Mutating a minibinder against a CARDB domain-containing protein

The target is a CARDB domain-containing protein from Katanobacteria, or possibly one domain of it.

Target: MGQVLPTQFQGENASIPWVLSFTWATTVSSPTSVTAYKNGSDVSSTVLSGSNSVSGTNLTLKNLGSTTGGELYIIDIVVAVDGVTDEWWLPVQVLKETTGKTT

Starting binder: SSLFVIEDGNVVLYADLSEDMPLTISFYKDDSIIQVIAKSEEELLDIMEEVLRENGFSEEQIEEILDIVRENKDKGPFIVYSDGSVRLLER

Modelled complex:
């Protein structure tokens, strides 16, 4: 396991593409893998949709959606930056929207 | 919904300058949430200034926010709201 990024937050009804921007980089490659875990189980097919893409030094991840509020998801990103492959863990705490929802 | 859901509008940025964590700043742009991983505190603060400026903050408001951030950087991540208030999410 590589570096752990600060925990991020999204609502359980959101489907959002997270973007990682590597400020020092000249080159960001297409990721070797992007996997979502819940409680140590690979749930990628359930919660990740769309495609990963790279534009400049920005890595756009598949949309994170169809999640369950109250659950913590770990997005495990394996990507080469300036030719060096590394691993990042992006924790996403998903929030229940029924308690914060306005009609 | 919450912090970074597209329709909230109240959160301008979320950042962590703590020594024990990668230097990061997250903000909403172009229907995405951008998490920038910076190589130095100086660079992260420069990015934060630009994000604040893009969101209509005056130079006086920006400097006031930066003063708060610099004084509290080791206390954990923080949120800057659209009204200019800063919330420390002490770890």
């Amino acid at each position: 396991m590589g570096q752990v990024l600060p925990t991020q937050f999204q609502g359980e009804n959101a489907s959002i593409p997270w973007v990682l921007s590597f400020t020092w980089a000249t080159t960001v490659s297409s990721p070797t893998s992007v996997t979502a875990y819940k409680n140590g189980s690979d749930v990628s097919s359930t919660v990740l949709s769309g495609s990963n893409s790279v534009s400049g030094t920005n890595l756009t991840l598949k949309n994170l959606g169809s999640t369950t509020g109250g659950e913590l998801y770990i997005i495990d990103i394996v990507v080469a930056v300036d030719g060096v492959t590394d691993e990042w863990w992006l924790p996403v705490q998903v929030l229940k929207e029924t308690t914060g929802k306005t009609t | 919904s919450s912090l970074f859901v597209i329709e909230d509008g109240n959160v301008v940025l979320y950042a962590d300058l703590s020594e024990d964590m990668p230097l990061t700043i997250s903000f909403y742009k172009d229907d995405s949430i951008i998490q920038v991983i910076a190589k130095s505190e100086e660079e992260l603060l420069d990015i934060m200034e630009e994000v604040l400026r893009e969101n209509g903050f005056s130079e006086e408001q920006i400097e006031e926010i930066l003063d708060i951030v610099r004084e509290n950087k080791d206390k954990g991540p923080f949120i800057v709201y659209s009204d200019g208030s800063v919330r420390l999410l002490e770890r």

All structures and outcomes here are predictions, with no binding measurements behind them.

Trial 1 makes F4W/E43Y/I47T in the starting binder, the initial reference. Binder F4 grazes target Q8 and F9; on the helix, E43 hydrogen-bonds to target T23 and I47 brushes it. Predicted affinity falls sharply. No reliable complex emerges, so the cause is unclear, though removing the glutamate may contribute.

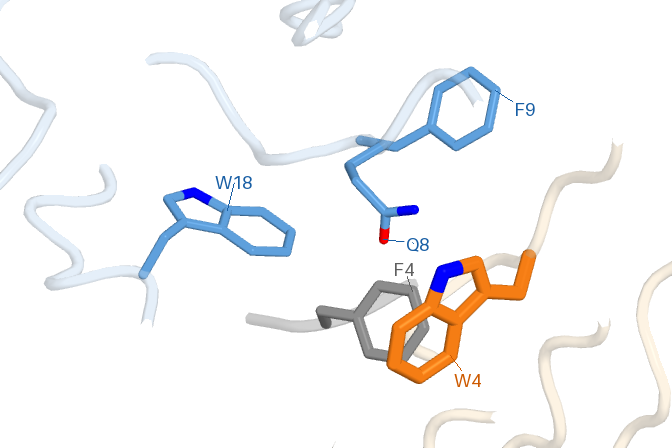
F4W overlaid on the earlier pose, old side chain gray and new orange, with target Q8, F9 and W18 blue. The close-ups each come from a single predicted structure, whose polar contacts are dashed; the description keeps to bonds found in a majority of the models.

Trial 2 is F4V/Q35L/F78Y. Binder Q35, on the third strand, pairs its backbone with target V19 and S21 and touches Q8 and L20; binder F4 makes slight contact and F78 none that persists. Predicted affinity rises greatly, making this the reference. L35 keeps the pairing and touches target Q8 and L90. Leucine plausibly suits this largely nonpolar patch, although its effect is not isolated.

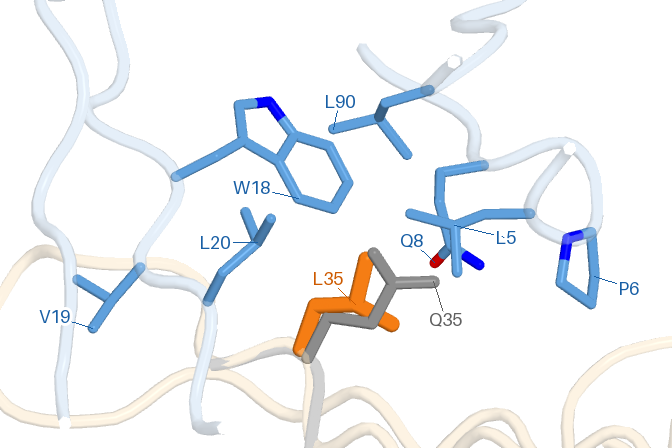
Q35L with target Q8, L20 and L90.

Trial 3, I6P/V51I/D74G, changes binder residues lacking stable target contacts. It comes out ahead in the prediction and becomes the reference. Binder P6 now rests against target F9, binder V4 reaches target Q10, and L35 adds target L20, while binder Y14 loses a hydrogen bond. Proline restricts the backbone and may steady this loop, but the other mutations could also matter.

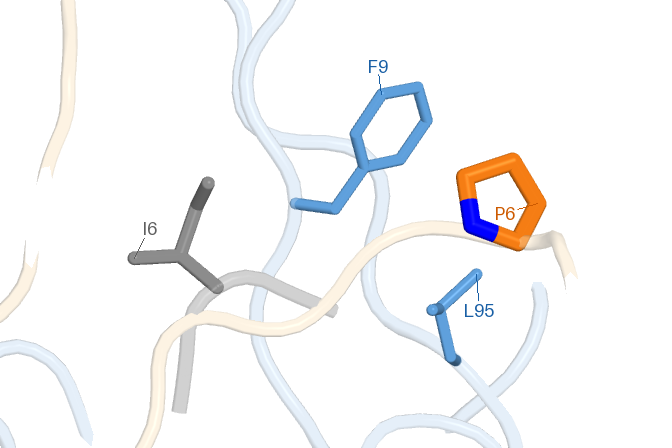
I6P, with the old binder overlaid on the new pose, beside target F9 and L95.

Trial 4 tries P6A/I33G/L35Q. Binder P6 touches target F9, I33 covers target I16 and W18, and L35 meets target Q8, L20 and L90. Predicted affinity decreases steeply, leaving no trustworthy binding mode. The starting binder docks with Q35, which casts some suspicion on glycine, a poor strand former with no side chain.

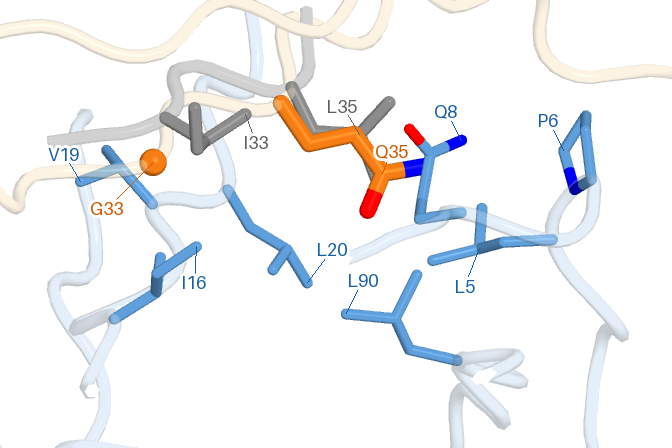
L35Q/I33G with target Q8, I16, L20 and L90.

In trial 5, P22I/I33V/I34M, the old proline touches target V4 and L5, and the isoleucines touch target I16, W18 and V19. Predicted affinity is essentially unchanged, and the reference stays. Binder I22 meets target Q3 and L5, while V33 and M34 preserve their predecessors' contacts, suggesting tolerance for similar hydrophobic residues.

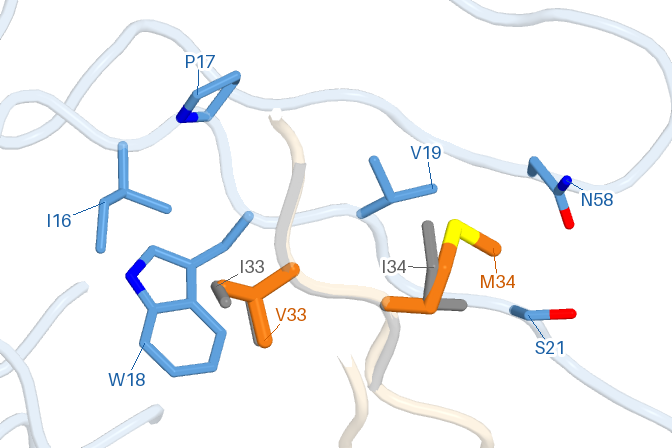
I33V/I34M with target I16, W18 and V19.

Trial 6 introduces S32L/I33W/L35W along the pairing strand, where S32 skims target P17 and V19, and I33 and L35 cover target I16, W18 and L20. It underperforms badly in silico. No dependable pose results; two tryptophans may be too bulky for the strands to meet.

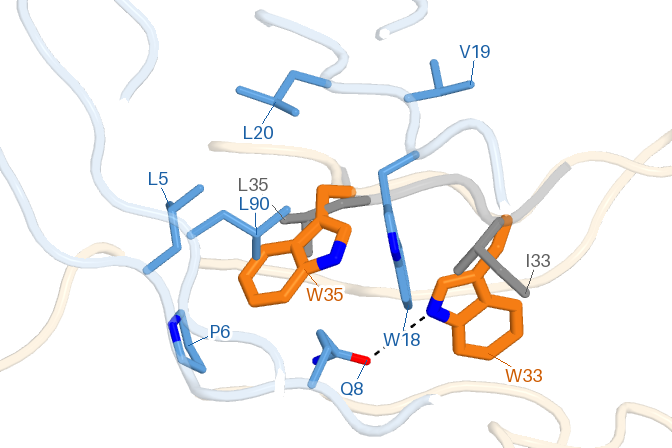
L35W/I33W with target Q8, W18, L20 and L90.

Trial 7 is S1Q/V4H/I37Y. Binder S1 bonds through its backbone to target T103, V4 touches target F9, Q10 and K101, and I37 nestles among target L5, F22, W24 and W88. Predicted affinity falls steeply, and placement becomes uncertain. Tyrosine may fit that hydrophobic pocket poorly.

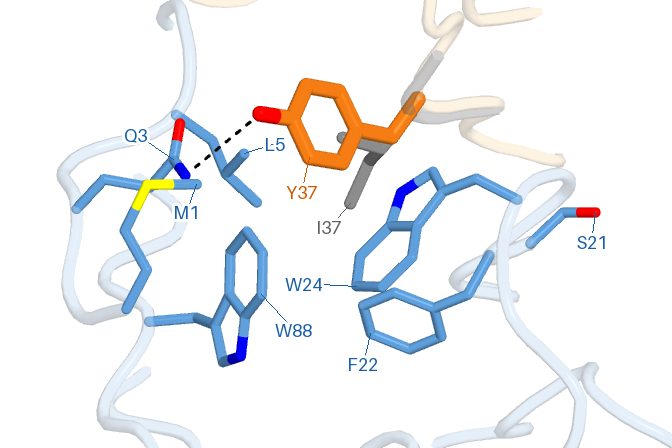
I37Y with target L5, F22, W24 and W88.

Trial 8 makes Y14V/D16E/A38W, at residues touching target F9, P6 and, faintly, T23, respectively. The variant comes out far behind in the prediction. W38 reaches target W24, but V14 loses contact, L35 leaves target L90, and E43 leaves target T23. The new aromatic contact apparently cannot repay these losses.

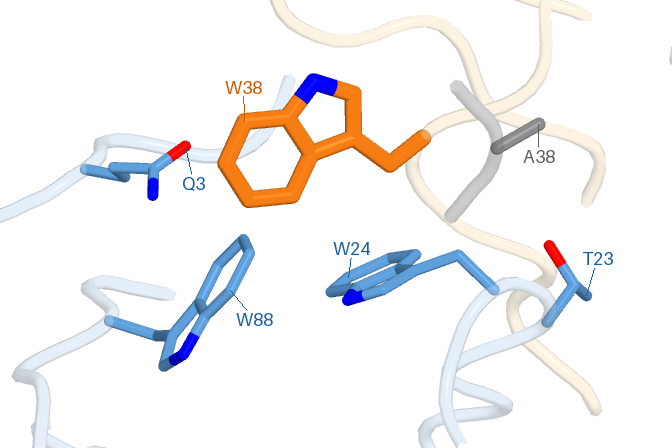
A38W with target T23, W24 and W88.

Trial 9, P6M/S32W/I34M, replaces the proline against target F9 and strand residues beside target P17 and V19. Predicted affinity decreases greatly. W32 lies against target P17 and V19, but M6 finds no lasting partner and binder V4 loses target Q10. Since I34M is tolerated in trial 5, the other mutations are likelier causes.

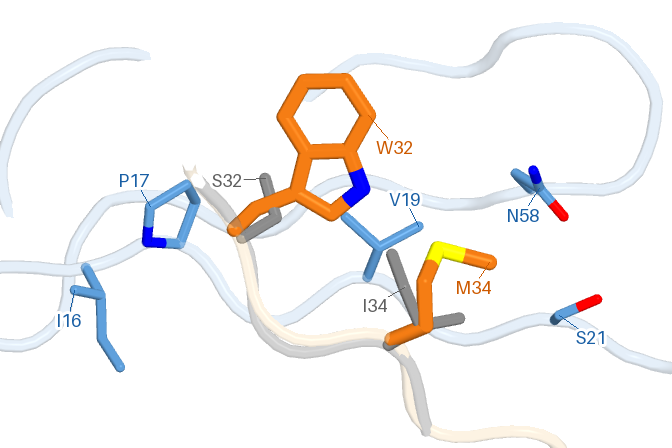
I34M/S32W with target P17 and V19.

Trial 10 tests T24I/I37Q/E43H. Binder T24 touches target P6, I37 fills the aromatic pocket, and E43 bonds to target T23. A large fall in predicted affinity follows, without a credible complex. Burying a polar amide in the pocket is probably costly, as may be losing the glutamate.

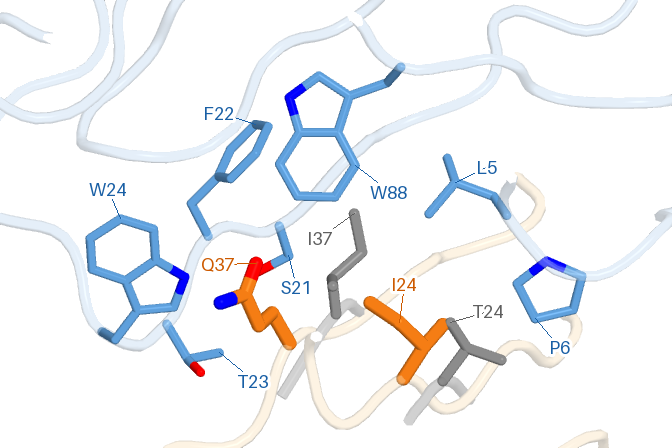
I37Q/T24I with target P6, F22, W24 and W88.

Trial 11 is S1F/I33Y/K39R. Binder S1 bonds to target T103, I33 covers target I16 and W18, and K39 touches target W24. Predicted affinity decreases. F1 meets target L95, Y33 adds target Q10 and R39 retains its partner, but binder V4 loses target F9 and Q10. The new rings may displace the binder's N-terminal loop.

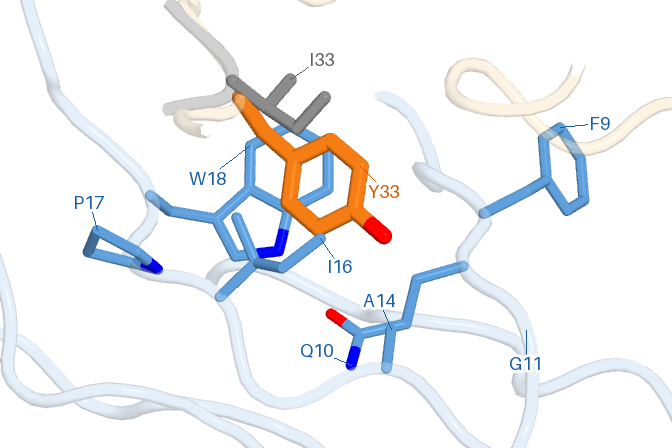
I33Y with target Q10, I16 and W18.

Trial 12 makes S2R/S32L/L35E. Both serines only graze the target, whereas L35 sits against target Q8, L20 and L90. This design underperforms severely in silico and cannot be placed reliably. Stripping water from a charged glutamate beside those leucines is a likely penalty.

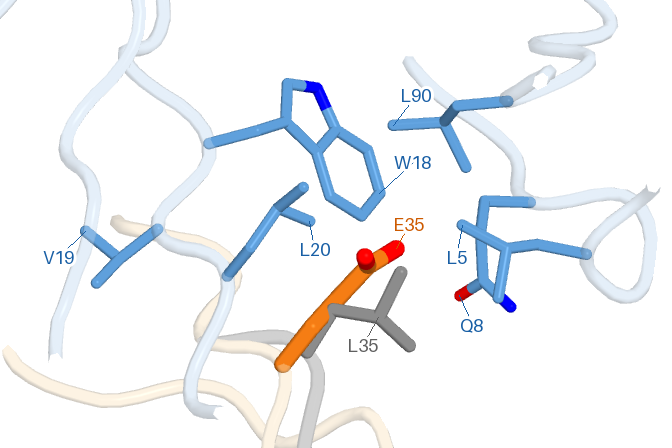
L35E overlaid on the earlier pose, with target Q8, L20 and L90.

Trial 13, Y28P/L35R/E43D, alters the same leucine, the glutamate bonded to target T23, and a strand tyrosine without persistent target contact. Predicted affinity falls sharply, again with no convincing pose. Position 35 may reject either charge, though proline could also damage the binder's sheet.

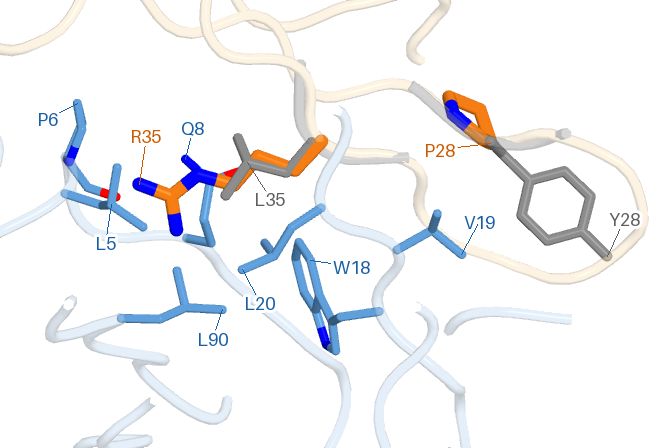
L35R/Y28P overlaid on the earlier pose, with target Q8, L20 and L90.

Trial 14 tries S1H/P6V/P22T, at loop residues contacting target T103, F9, and V4 and L5, respectively. It comes out behind in the prediction. H1 disengages, V6 touches target L95 instead, and T22 retains only target L5. Binder V4 also loses target F9 and Q10, suggesting a less favorable loop arrangement.

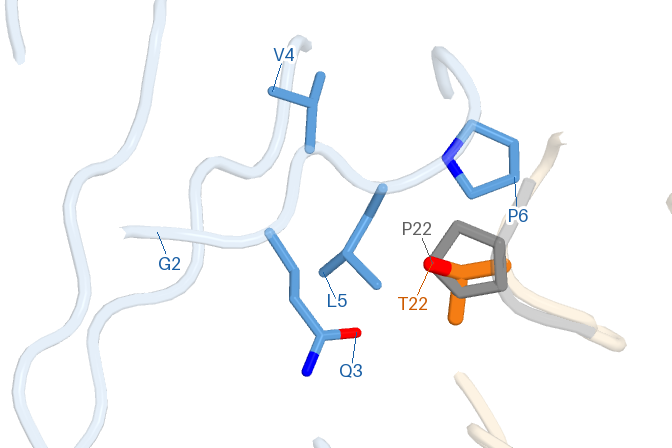
P22T with target V4 and L5.

Trial 15 is V5W/P6M/S26P. Binder V5 brushes target F9 and L95, binder P6 rests on that F9, and S26 hydrogen-bonds to target Q8. Predicted affinity decreases steeply. W5 takes up target F9, but binder positions 4, 6 and 14 lose it, and P26 touches target Q8 without the hydrogen bond. Tryptophan seems a poor substitute for that cluster, and proline may distort the strand.

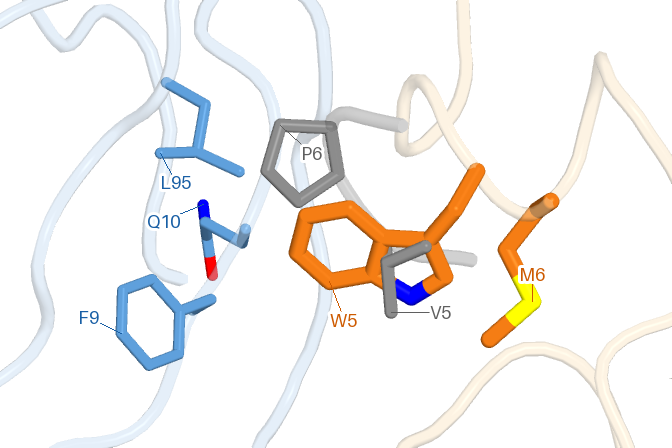
V5W/P6M, with the old binder overlaid on the new pose, beside target F9, Q10 and L95.

Trial 16 introduces P6K/I34T/K39N, at residues touching target F9, V19 and W24, respectively. Predicted affinity falls. T34 and N39 keep their partners, but K6 makes no stable contact and binder V4 loses target Q10, consistent with proline helping to position the loop.

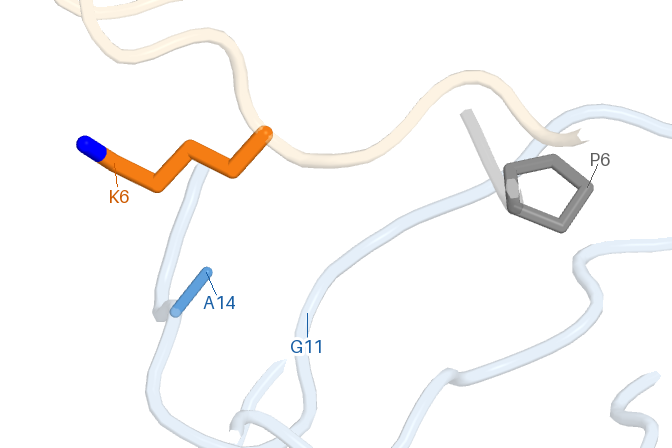
P6K, with the old binder overlaid on the new pose, beside target G11 and A14.

Trial 17 makes V4Q/M21I/S26I. Binder V4 touches target F9, Q10 and K101, M21 touches target P6, and S26 bonds to target Q8. The variant comes out far behind in the prediction, its pose uncertain. Isoleucine lacks serine's hydrogen-bonding hydroxyl, one possible cause among the three changes.

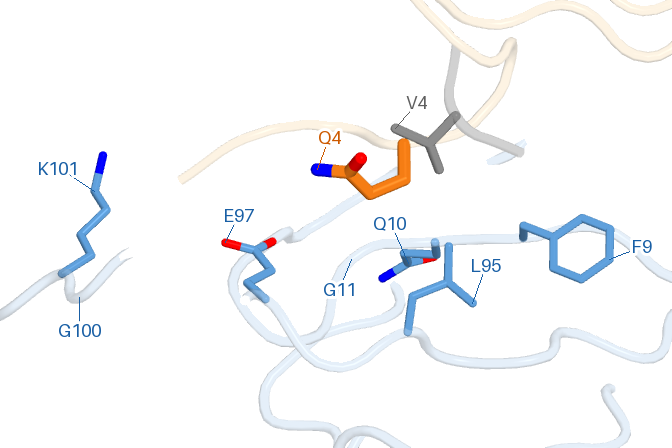
V4Q with target F9, Q10 and K101.

The best design is that of trial 3, which carries F4V/I6P/Q35L/V51I/D74G/F78Y and far outperforms the start in silico, with a confidently modelled interface.

Final binder: SSLVVPEDGNVVLYADLSEDMPLTISFYKDDSIILVIAKSEEELLDIMEEILRENGFSEEQIEEILDIVRENKGKGPYIVYSDGSVRLLER

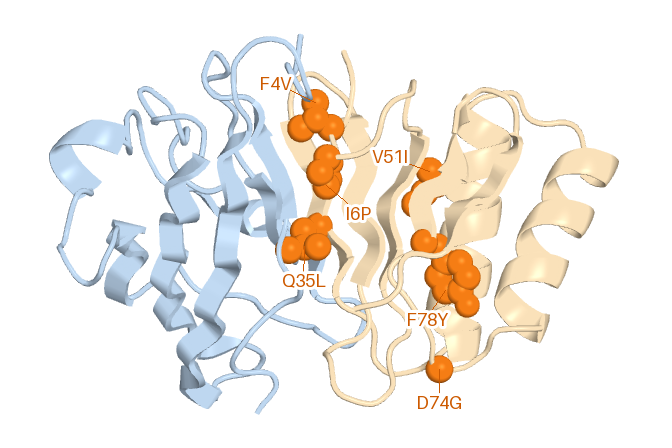
The final complex, target pale blue and binder pale orange, with side chains that differ from the start as orange spheres.

The predictions favor a binder whose strand at positions 33 to 37 pairs with the target backbone from P17 to T23 and carries medium-sized hydrophobic side chains: isoleucine or valine at 33, isoleucine or methionine at 34, leucine at 35 against target L20 and L90, and isoleucine at 37 among target L5, F22, W24 and W88. They also favor binder V4, P6 and Y14 around target F9, and hydrogen bonds from binder S26 and E43 to target Q8 and T23. Because mutations come in groups, these preferences are inferences. On that basis, avoid charge at 35, polar or bulky residues at 35 and 37, glycine or proline substitutions within strands, replacing binder P6, and large aromatics that gain contacts at the expense of existing ones.